A protein surface that mixes exposed aromatic rings with charged side chains poses two problems at once: a binder must cover the nonpolar groups, yet leave each nearby charge with either water or a partner. This site on the H/ACA RNA-protein complex protein Gar1, from a Nitrososphaeria archaeon, was such a surface, built from strands and adjoining loops. All structures and binding effects described here were predicted by computation, and none was measured.

The target sequence was: MGAEHAGEILKREELEPLGELFRLLPRTGVLRGNKMPELGEEVYTKDGRSIGYVSDVFGPINGFYIVVRLTSELQELERGSILYRKAGRGQPDPRTPA

The starting antibody Fv was: VH: EVQLVESGGGLVQPGRSLTLSCGASGFDFDSNFMHWVRQAPGKGLEWVSGINDVGTSTGYADSVKGRFIISRDNAKNSLYLHMRSLTAEDTALYYCAKFLAYSLNGPPNTDYWGQGTLVTVSS VL: QSVLTQPPSVSAAPGQKVAISCSGSTSNIGDMLVSWYQQFPGTAPKLLLYDDDKRPSGIPDRFSGSKSGTSATLGITGLQTGDEAVYFCSTLDYERRVMLFGGGTKLTVL

The predicted pose of the binder on its target:
């Protein structure tokens, strides 16, 4: 089963949480998160498989909801799943306090 | 013992300006998004404006866009609403609020609301 | 009027159950998470439910939430006279980029 899709699979230490999936549409997942992603940023499952990319960030204040354009099948995704970004993305510069 | 204390309400004439303040204590103000919600006498709730934790992103209801400015001073644990070009339709009790915040690895927290400050716009 | 539509009032006897509806559109209730607030006279609103159906600590399980299509429902069972309040639904509208509240439903327990 694991070899049927030859795409890159990230290791667990290469992932950090991006947000919690709360809405599934045919080609779109909507996450809640408290960290600002970049548009176009690749999004992963906990198994390290790419599932899509960030297509929008919106809310009454930015970063309330993260819209993920899904490029893979959704059969194992459900409300409450955590989706991931590549580790080190958006990390503060060590010279920036707080 | 979370406290949100609004102040600055009062009676003002149409067309005038007013600035509301909200002092916060008992939680980490700097890590939370903040909101103003108003309620006209005998009416429902209307979200007015919101601001992110660092103050770099804001949002406004259509009814107040271009007239109201939300801001915060994290060093003073304070939230502000500068209101310009007031009309009778802005008459309401104005609440300072923190909505429930999402947490990936912690328990959910809850909302906090102040007691409100009354703004009456009347000739 | 409110973009989110609620009945103005509902009533039932103690021990009975009620459902309070909140109707919206795809860009809000359909696609976003719904919260419910309880407001007693002279007090600020209090969060009753979040994420469509989840209860904060301290809210009894006789309060429940559900959503179908573009309509959300607050259910209250085992009604008590202390449940008399105004109930508001709330959600984000991603097309308008604003937070919305329903017009509120006054619950009377007779």
């Amino acid at each position: 089963m694991g070899a049927e899709h030859a795409g890159e699979i990230l290791k667990r230490e290469e992932l950090e949480p991006l947000g919690e999936l709360f809405r599934l549409l045919p080609r779109t997942g909507v996450l809640r998160g408290n960290k600002m992603p970049e548009l176009g940023e690749e999004v992963y499952t906990k198994d390290g498989r790419s599932i899509g990319y960030v297509s929008d960030v919106f809310g009454p204040i930015n970063g309330f909801y993260i819209v993920v354009r899904l490029t893979s099948e959704l059969q194992e995704l459900e409300r409450g799943s955590i989706l991931y970004r590549k580790a080190g993305r958006g990390q503060p510069d060590p010279r920036t306090p707080a | 013992e979370v406290q949100l204390v609004e102040s600055g309400g009062g009676l003002v004439q149409p067309g005038r300006s007013l600035t509301l303040s909200c002092g916060a204590s008992g939680f980490d103000f700097d890590s939370n998004f903040m909101h103003w919600v108003r309620q006209a006498p005998g009416k429902g709730l209307e979200w007015v404006s919101g601001i992110n934790d660092v103050g770099t992103s804001t949002g406004y209801a259509d009814s107040v866009k271009g007239r109201f400015i939300i801001s915060r001073d994290n060093a003073k644990n304070s939230l502000y609403l500068h209101m310009r070009s007031l009309t009778a339709e802005d008459t309401a009790l104005y609440y300072c609020a923190k909505f429930l915040a999402y947490s990936l690895n912690g328990p959910p927290n809850t909302d906090y609301w102040g007691q409100g400050t009354l703004v009456t716009v009347s000739s | 009027q409110s973009v989110l539509t609620q009945p103005p009032s509902v009533s039932a006897a103690p021990g009975q159950k009620v459902a309070i509806s909140c109707s919206g559109s795809t860009s809000n209730i359909g696609d976003m998470l719904v919260s419910w607030y309880q407001q007693f006279p002279g007090t600020a609103p209090k969060l009753l439910l979040y994420d469509d159906d989840k209860r904060p600590s301290g809210i009894p399980d006789r309060f429940s939430g559900s959503k179908s299509g573009t309509s959300a429902t607050l259910g209250i069972t085992g009604l008590q006279t202390g449940d008399e309040a105004v109930y508001f639904c709330s959600t984000l509208d991603y097309e308008r980029r604003v937070m919305l509240f329903g017009g509120g439903t006054k619950l009377t327990v007779l």

H: and L: mark the binder's heavy and light chains, and unprefixed residues belong to the target. Numbering runs sequentially along each chain and follows no antibody scheme.

In the starting model, the light chain covered Phe22 and Phe58, while the heavy chain lay against Pro60 and Ile61. Salt bridges joined L:Asp31 to Arg23, L:Asp51 to Arg32, L:Asp52 to Arg79 and L:Arg97 to Asp56.

The first design, H:Phe33→Val/H:Tyr102→Arg/L:Leu33→Pro, ranked lower than the start. H:Phe33 had rested on Ile61 and L:Leu33 on Phe22, while H:Tyr102 had hydrogen-bonded to Glu20 and lain along Arg32. The mutant could not be placed reliably, so lost nonpolar contact and repulsion between arginines were only possible explanations.

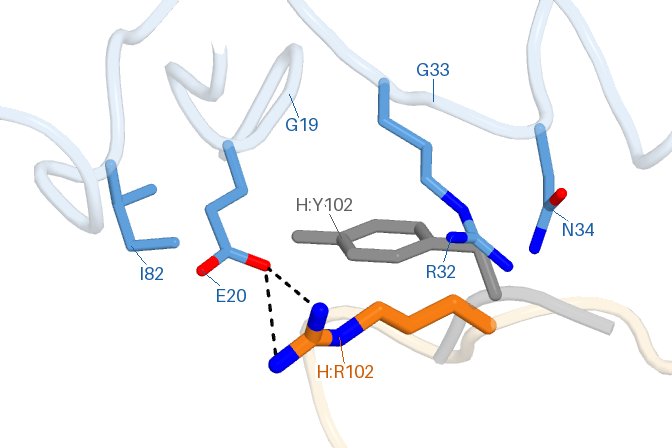
H:Tyr102→Arg near Glu20 and Arg32, with the old side chain in gray, the new one in orange and target residues in blue. These views use one predicted model apiece and draw its polar contacts as dashes; the text counts only contacts that most of the models share.

Predicted binding was also weaker than the start with H:Ile51→Phe/H:Gly59→Leu/L:Leu33→Met. Originally, H:Ile51 had grazed Ile61, and H:Gly59 had shared a backbone hydrogen bond with Pro60. A side chain in place of glycine may have hindered that close approach, but no dependable structure emerged to show this, or whether methionine still covered Phe22.

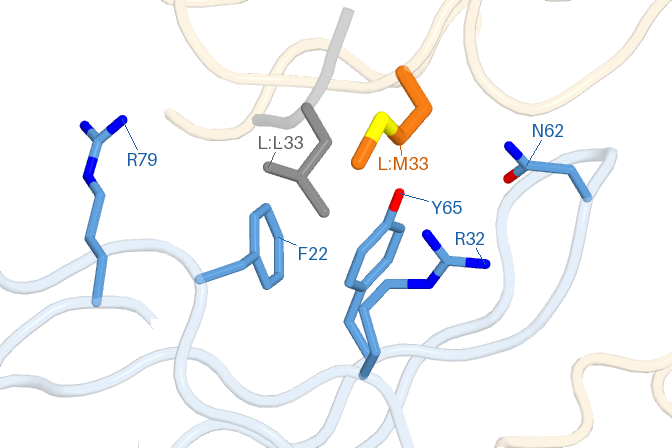
L:Leu33→Met beside Phe22, Arg32 and Tyr65.

L:Asp31→Ala/L:Val98→Ala was predicted to bind better and became the best design so far. L:Ala31 exchanged the salt bridge to Arg23 for a backbone hydrogen bond, and H:Tyr102 gained a backbone hydrogen bond to Asn34. Neither residue at L:98 held a steady contact. Exposed salt bridges often yield little because water competes for both charges, which may have made this one dispensable, although neither mutation was tested alone.

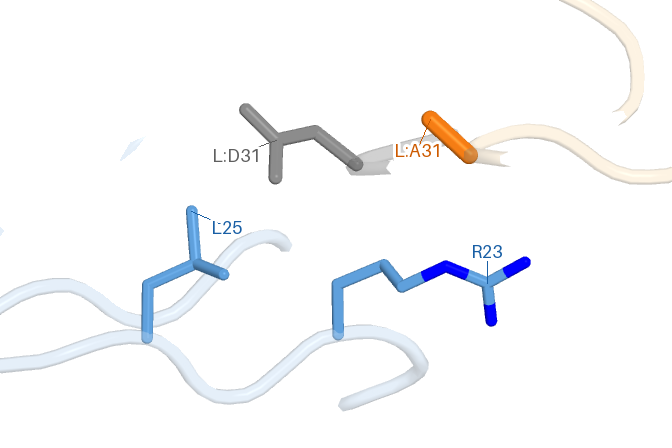
L:Asp31→Ala with Arg23 and Leu25.

On that new background, the predicted effect of H:Ser57→Thr/H:Leu104→Pro/L:Tyr94→Ile was negative. H:Ser57 had only brushed Met36 and Asn62, whereas H:Leu104 had covered Pro17, Leu18 and Gly19, and L:Tyr94 had met Phe58. The new contacts were uncertain. Proline restricts the backbone and might have distorted the third heavy-chain binding loop.

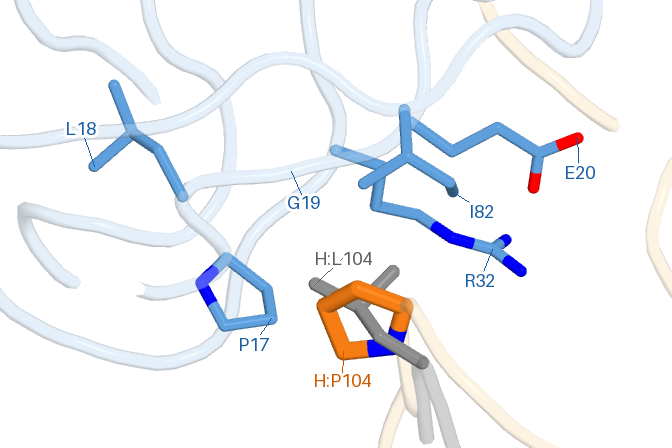
H:Leu104→Pro beside Pro17, Leu18 and Gly19.

H:Asn105→Met/L:Leu33→Tyr/L:Asp51→Tyr ranked far lower than the best design so far. H:Asn105 had scarcely reached Pro17, but L:Leu33 had covered Phe22 and L:Asp51 had paired with Arg32. With no trustworthy model of the complex, a reasonable inference was that the tyrosines added crowding while depriving Arg32 of its countercharge.

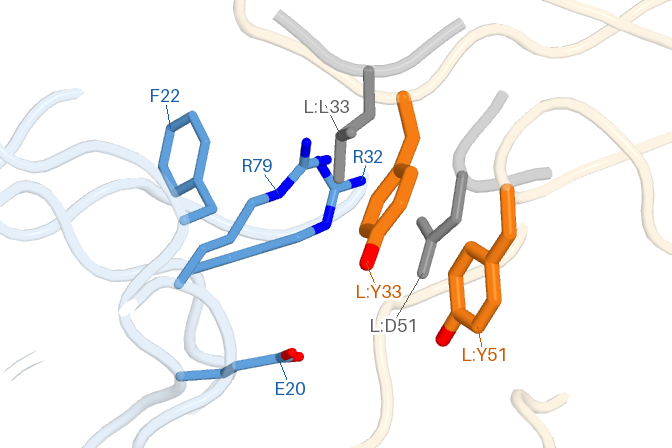
L:Leu33→Tyr/L:Asp51→Tyr near Phe22, Arg32 and Arg79.

The combination H:Tyr102→Asp/L:Ala31→Asp/L:Asp51→Trp was predicted to be very damaging. It restored the original acid near Arg23, removed the one paired with Arg32, and put a negative charge where tyrosine had hydrogen-bonded to Glu20. Poor charge matching was a plausible cause, though the binder's position was unresolved.

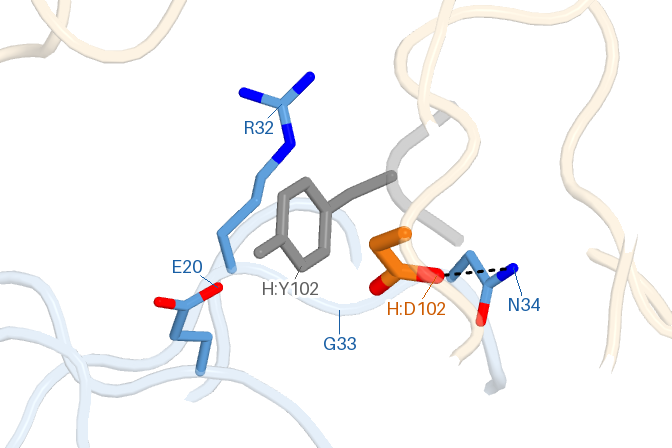
H:Tyr102→Asp with Glu20, Arg32 and Asn34.

With H:Leu100→Tyr/H:Ser103→Asp/L:Leu92→Val, predicted binding was much stronger, and all three mutations were carried forward. L:Val92 kept Phe58 and Tyr65 but contacted Ile61 in place of Gly59 and Pro60. H:Tyr100 traded a glancing contact with Phe64 for equally light ones with Arg32 and Asn62, and H:Asp103 just reached Asn34, where serine had held no steady contact.

Elsewhere, H:Phe99 settled against Asn62, H:Leu104 against Ile82 and L:Ala31 against Arg23, while H:Tyr102 lost its hydrogen bond to Glu20. The shorter valine may have let the target loop seat more closely, but the credit could not be divided among the mutations.

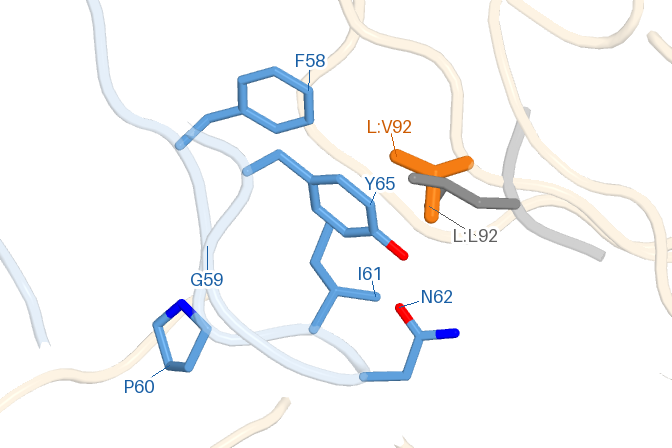
L:Leu92→Val among Phe58, Pro60, Ile61 and Tyr65.

Against this design, H:Phe33→Tyr/H:Tyr102→Thr/L:Arg97→Pro was predicted to bind far worse. H:Phe33 had by then nestled among Asn34, Pro60, Gly63 and Phe64, and H:Tyr102 had spanned Glu20 and Arg32. L:Arg97 had paired with Asp56, hydrogen-bonded to the Val57 backbone and leaned on Phe58. No reliable arrangement was found, but proline could not have supplied arginine's polar interactions.

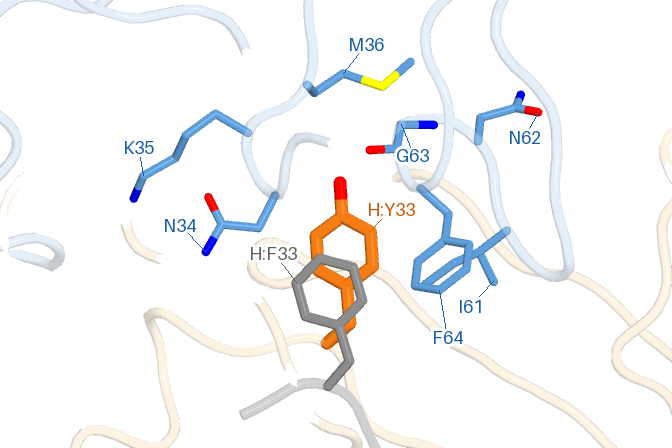
H:Phe33→Tyr near Asn34, Gly63 and Phe64.

H:Asn52→Asp/H:Leu104→Met was predicted to be tolerated, ranking about level with the best design so far, and was not kept. H:Asp52 retained Phe64 and added Pro60, while H:Met104 retained Pro17 and Ile82 and added Gly19. Both replacements roughly preserved size, which probably explained why so little changed.

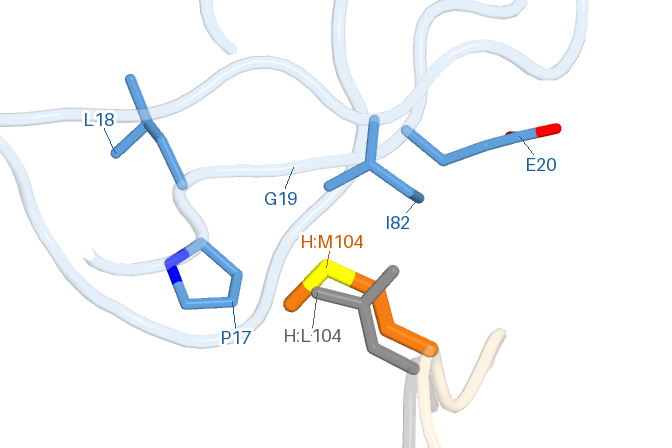
H:Leu104→Met beside Pro17, Gly19 and Ile82.

H:Gly50→Ile/H:Ser57→Val/L:Leu33→Phe had a strongly negative predicted effect. Where glycine had skimmed Pro60, H:Ile50 pressed against Pro60 and Ile61. H:Val57 kept Pro60 but lost Phe64, and L:Phe33 reached Arg32 as well as Phe22. Meanwhile, H:His35 lost both its packing and its hydrogen bond with Ile61, and H:Phe33 lost Asn34. The added bulk seemed to have displaced more useful contacts than it made.

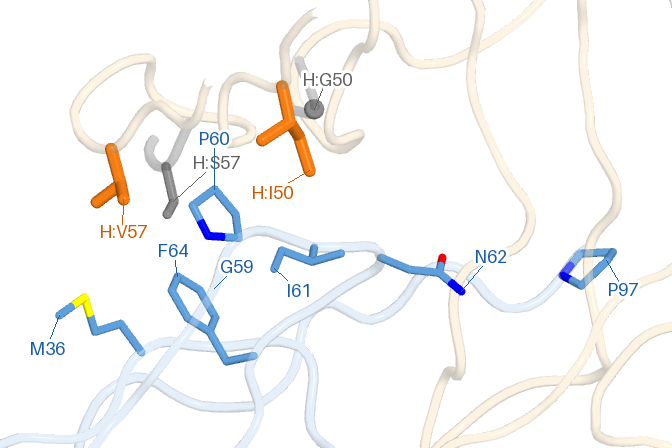
H:Ser57→Val/H:Gly50→Ile around Pro60, Ile61 and Phe64.

For H:Gly50→Asp/H:Gly59→Asn/H:Tyr102→Ala, predicted binding was much weaker. Both glycines had sat at the edge of Pro60, and the tyrosine had covered Glu20 and Arg32. The new geometry remained uncertain, but polar groups beside proline's nonpolar ring, or the loss of the tyrosine's broad face, could have been costly.

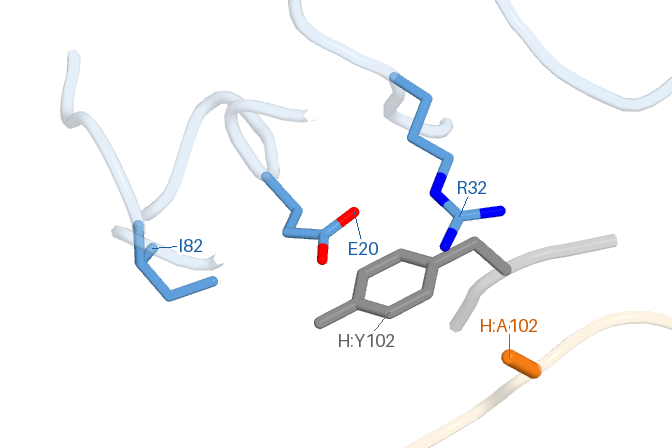
H:Tyr102→Ala laid onto the earlier design's pose, with Glu20, Arg32 and Ile82.

The design carrying H:Gly50→Trp/H:Tyr102→Trp/L:Gly30→Pro ranked far lower. Locally it looked reasonable: H:Trp50 lay against Gly59 and Pro60, H:Trp102 extended to Gly19 and Gly33 and hydrogen-bonded to Glu20, and L:Pro30 preserved the backbone bond to Arg23. However, the binder shifted, separating H:Phe33 from Asn34, H:Asn52 from Phe64 and H:Ser57 from Pro60. Those losses apparently outweighed the gains.

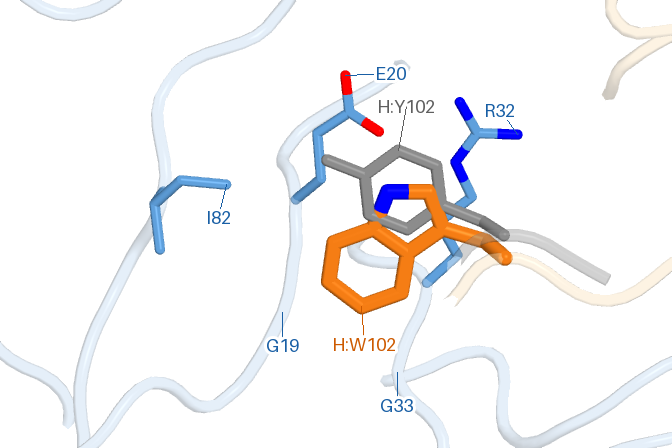
H:Tyr102→Trp with Gly19, Glu20, Arg32 and Gly33.

L:Val92→Ile/L:Tyr94→Leu/L:Ala98→Val was predicted to be highly damaging. Each position kept its partners: Phe58, Ile61 and Tyr65 for L:92, Phe58 for L:94, and a faint contact with Ile61 for L:98. Yet L:Met32 came away from Phe58, and L:Ala31 no longer rested against Arg23. This suggested a tight fit, although the contacts did not explain so large a drop.

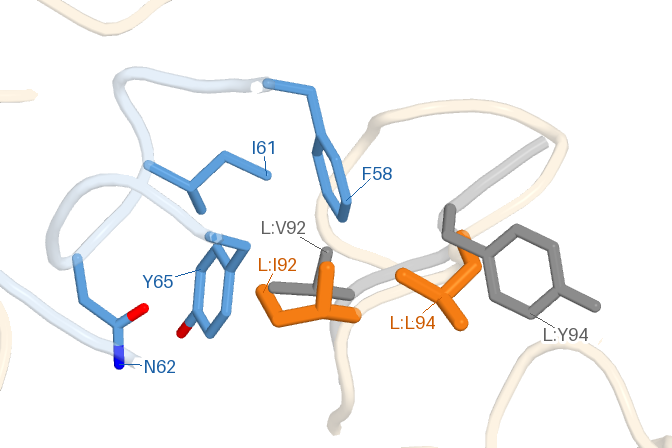
L:Val92→Ile/L:Tyr94→Leu near Phe58, Ile61 and Tyr65.

H:Asn52→Met/H:Thr58→Ile/L:Tyr94→Ile was predicted to bind much worse. H:Met52 still met Phe64 and L:Ile94 still met Phe58, but H:Ile58 lost threonine's slight contact with Gly59 and Pro60. The binder moved, taking H:Phe33 off Asn34, H:Ser57 off Pro60 and H:Phe99 off Asn62. H:Tyr102 regained its hydrogen bond to Glu20, which seemingly could not offset a looser hold on the loops.

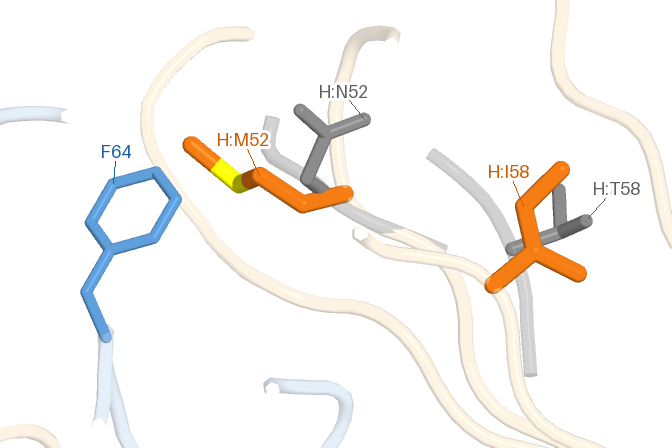
H:Asn52→Met/H:Thr58→Ile near Phe64, with the old binder laid onto the new pose.

H:Asn52→Asp/H:Leu104→Met/L:Tyr94→Ala ranked higher and became the best design so far. H:Asp52 again added Pro60 to its contact with Phe64, H:Met104 kept Pro17 and Ile82, and L:Ala94 still reached Phe58. Because the heavy-chain pair alone had been neutral, the gain pointed to alanine, at least in their company. Its methyl group may have covered enough of Phe58 without a large side chain to accommodate.

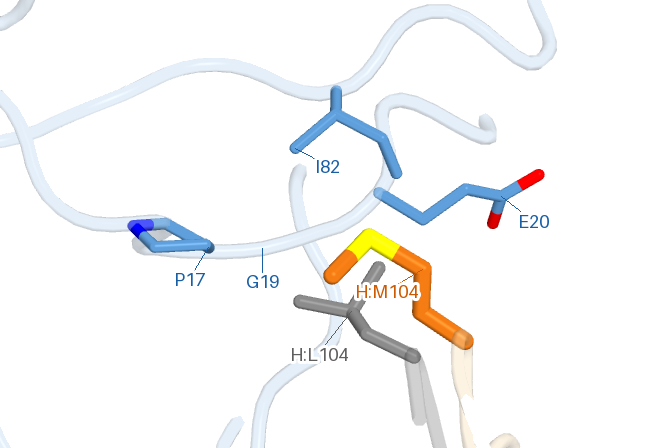
H:Leu104→Met with Pro17, Glu20 and Ile82.

From there, H:Met104→Ile/L:Arg97→Phe made predicted binding far weaker. H:Ile104 kept Pro17 and Ile82 and added Gly19. L:Phe97 stayed against Phe58 but gave up the salt bridge to Asp56 and the hydrogen bond to the Val57 backbone. That polar loss was the likelier cause, though it was not isolated.

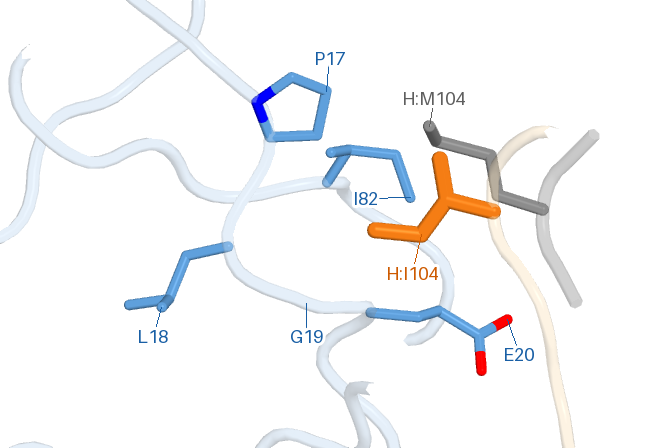
H:Met104→Ile beside Pro17, Gly19 and Ile82.

The predicted effect of L:Asp51→Glu/L:Arg97→Leu/L:Ala98→Arg was strongly negative. It lengthened the acid paired with Arg32, removed the partner of Asp56, and put a bulky charge where alanine had grazed Ile61. Any of these could have mattered, and the complex was too uncertain to distinguish them.

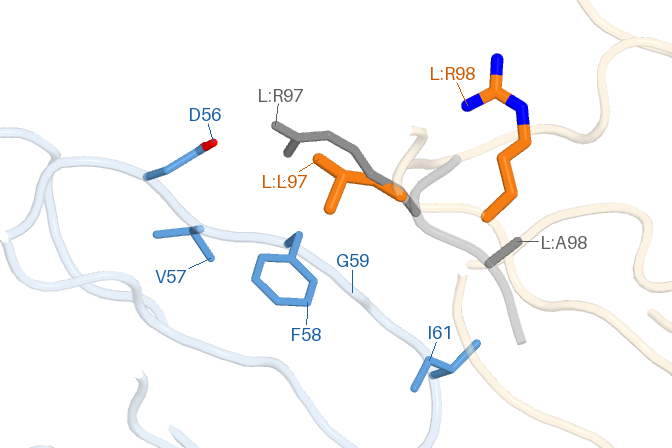
L:Arg97→Leu/L:Ala98→Arg near Asp56, Val57, Phe58 and Ile61.

The best design overall carried H:Asn52→Asp/H:Leu100→Tyr/H:Ser103→Asp/H:Leu104→Met and L:Asp31→Ala/L:Leu92→Val/L:Tyr94→Ala/L:Val98→Ala. It ranked far higher than the start, and its interface was modelled with confidence.

Its sequence was: VH: EVQLVESGGGLVQPGRSLTLSCGASGFDFDSNFMHWVRQAPGKGLEWVSGIDDVGTSTGYADSVKGRFIISRDNAKNSLYLHMRSLTAEDTALYYCAKFYAYDMNGPPNTDYWGQGTLVTVSS VL: QSVLTQPPSVSAAPGQKVAISCSGSTSNIGAMLVSWYQQFPGTAPKLLLYDDDKRPSGIPDRFSGSKSGTSATLGITGLQTGDEAVYFCSTVDAERRAMLFGGGTKLTVL

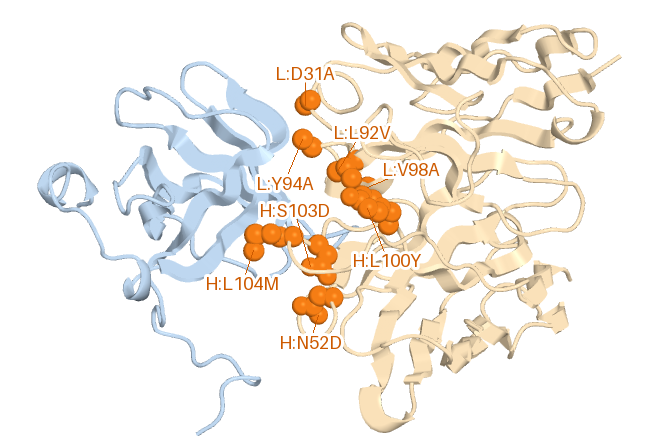
The whole final complex, with the target in pale blue, the binder in pale orange and side chains that differ from the start as orange spheres.

For this target, the predictions favored compact nonpolar side chains against Phe58, namely L:Val92 and L:Ala94, with L:Met32 and L:Leu33 covering Phe22. The stretch from Pro60 to Phe64 was held by the rings of H:Phe33, H:His35 and H:Phe99, the small polar H:Asp52 and H:Ser57, and L:Met99. The favored designs also kept L:Arg97 opposite Asp56, L:Asp51 opposite Arg32, H:Tyr102 across Glu20 and Arg32, and leucine or methionine at H:104 against Pro17 and Ile82.

The predictions disfavored designs that broke those charge pairs, replaced H:Tyr102, introduced proline into the binding loops, or added side chains at H:Gly50 and H:Gly59 beside Pro60. Because mutations came in groups, each of these preferences remained an inference. Overall, the models favored a close fit that preserved the surrounding interface over larger side chains that added contacts only locally.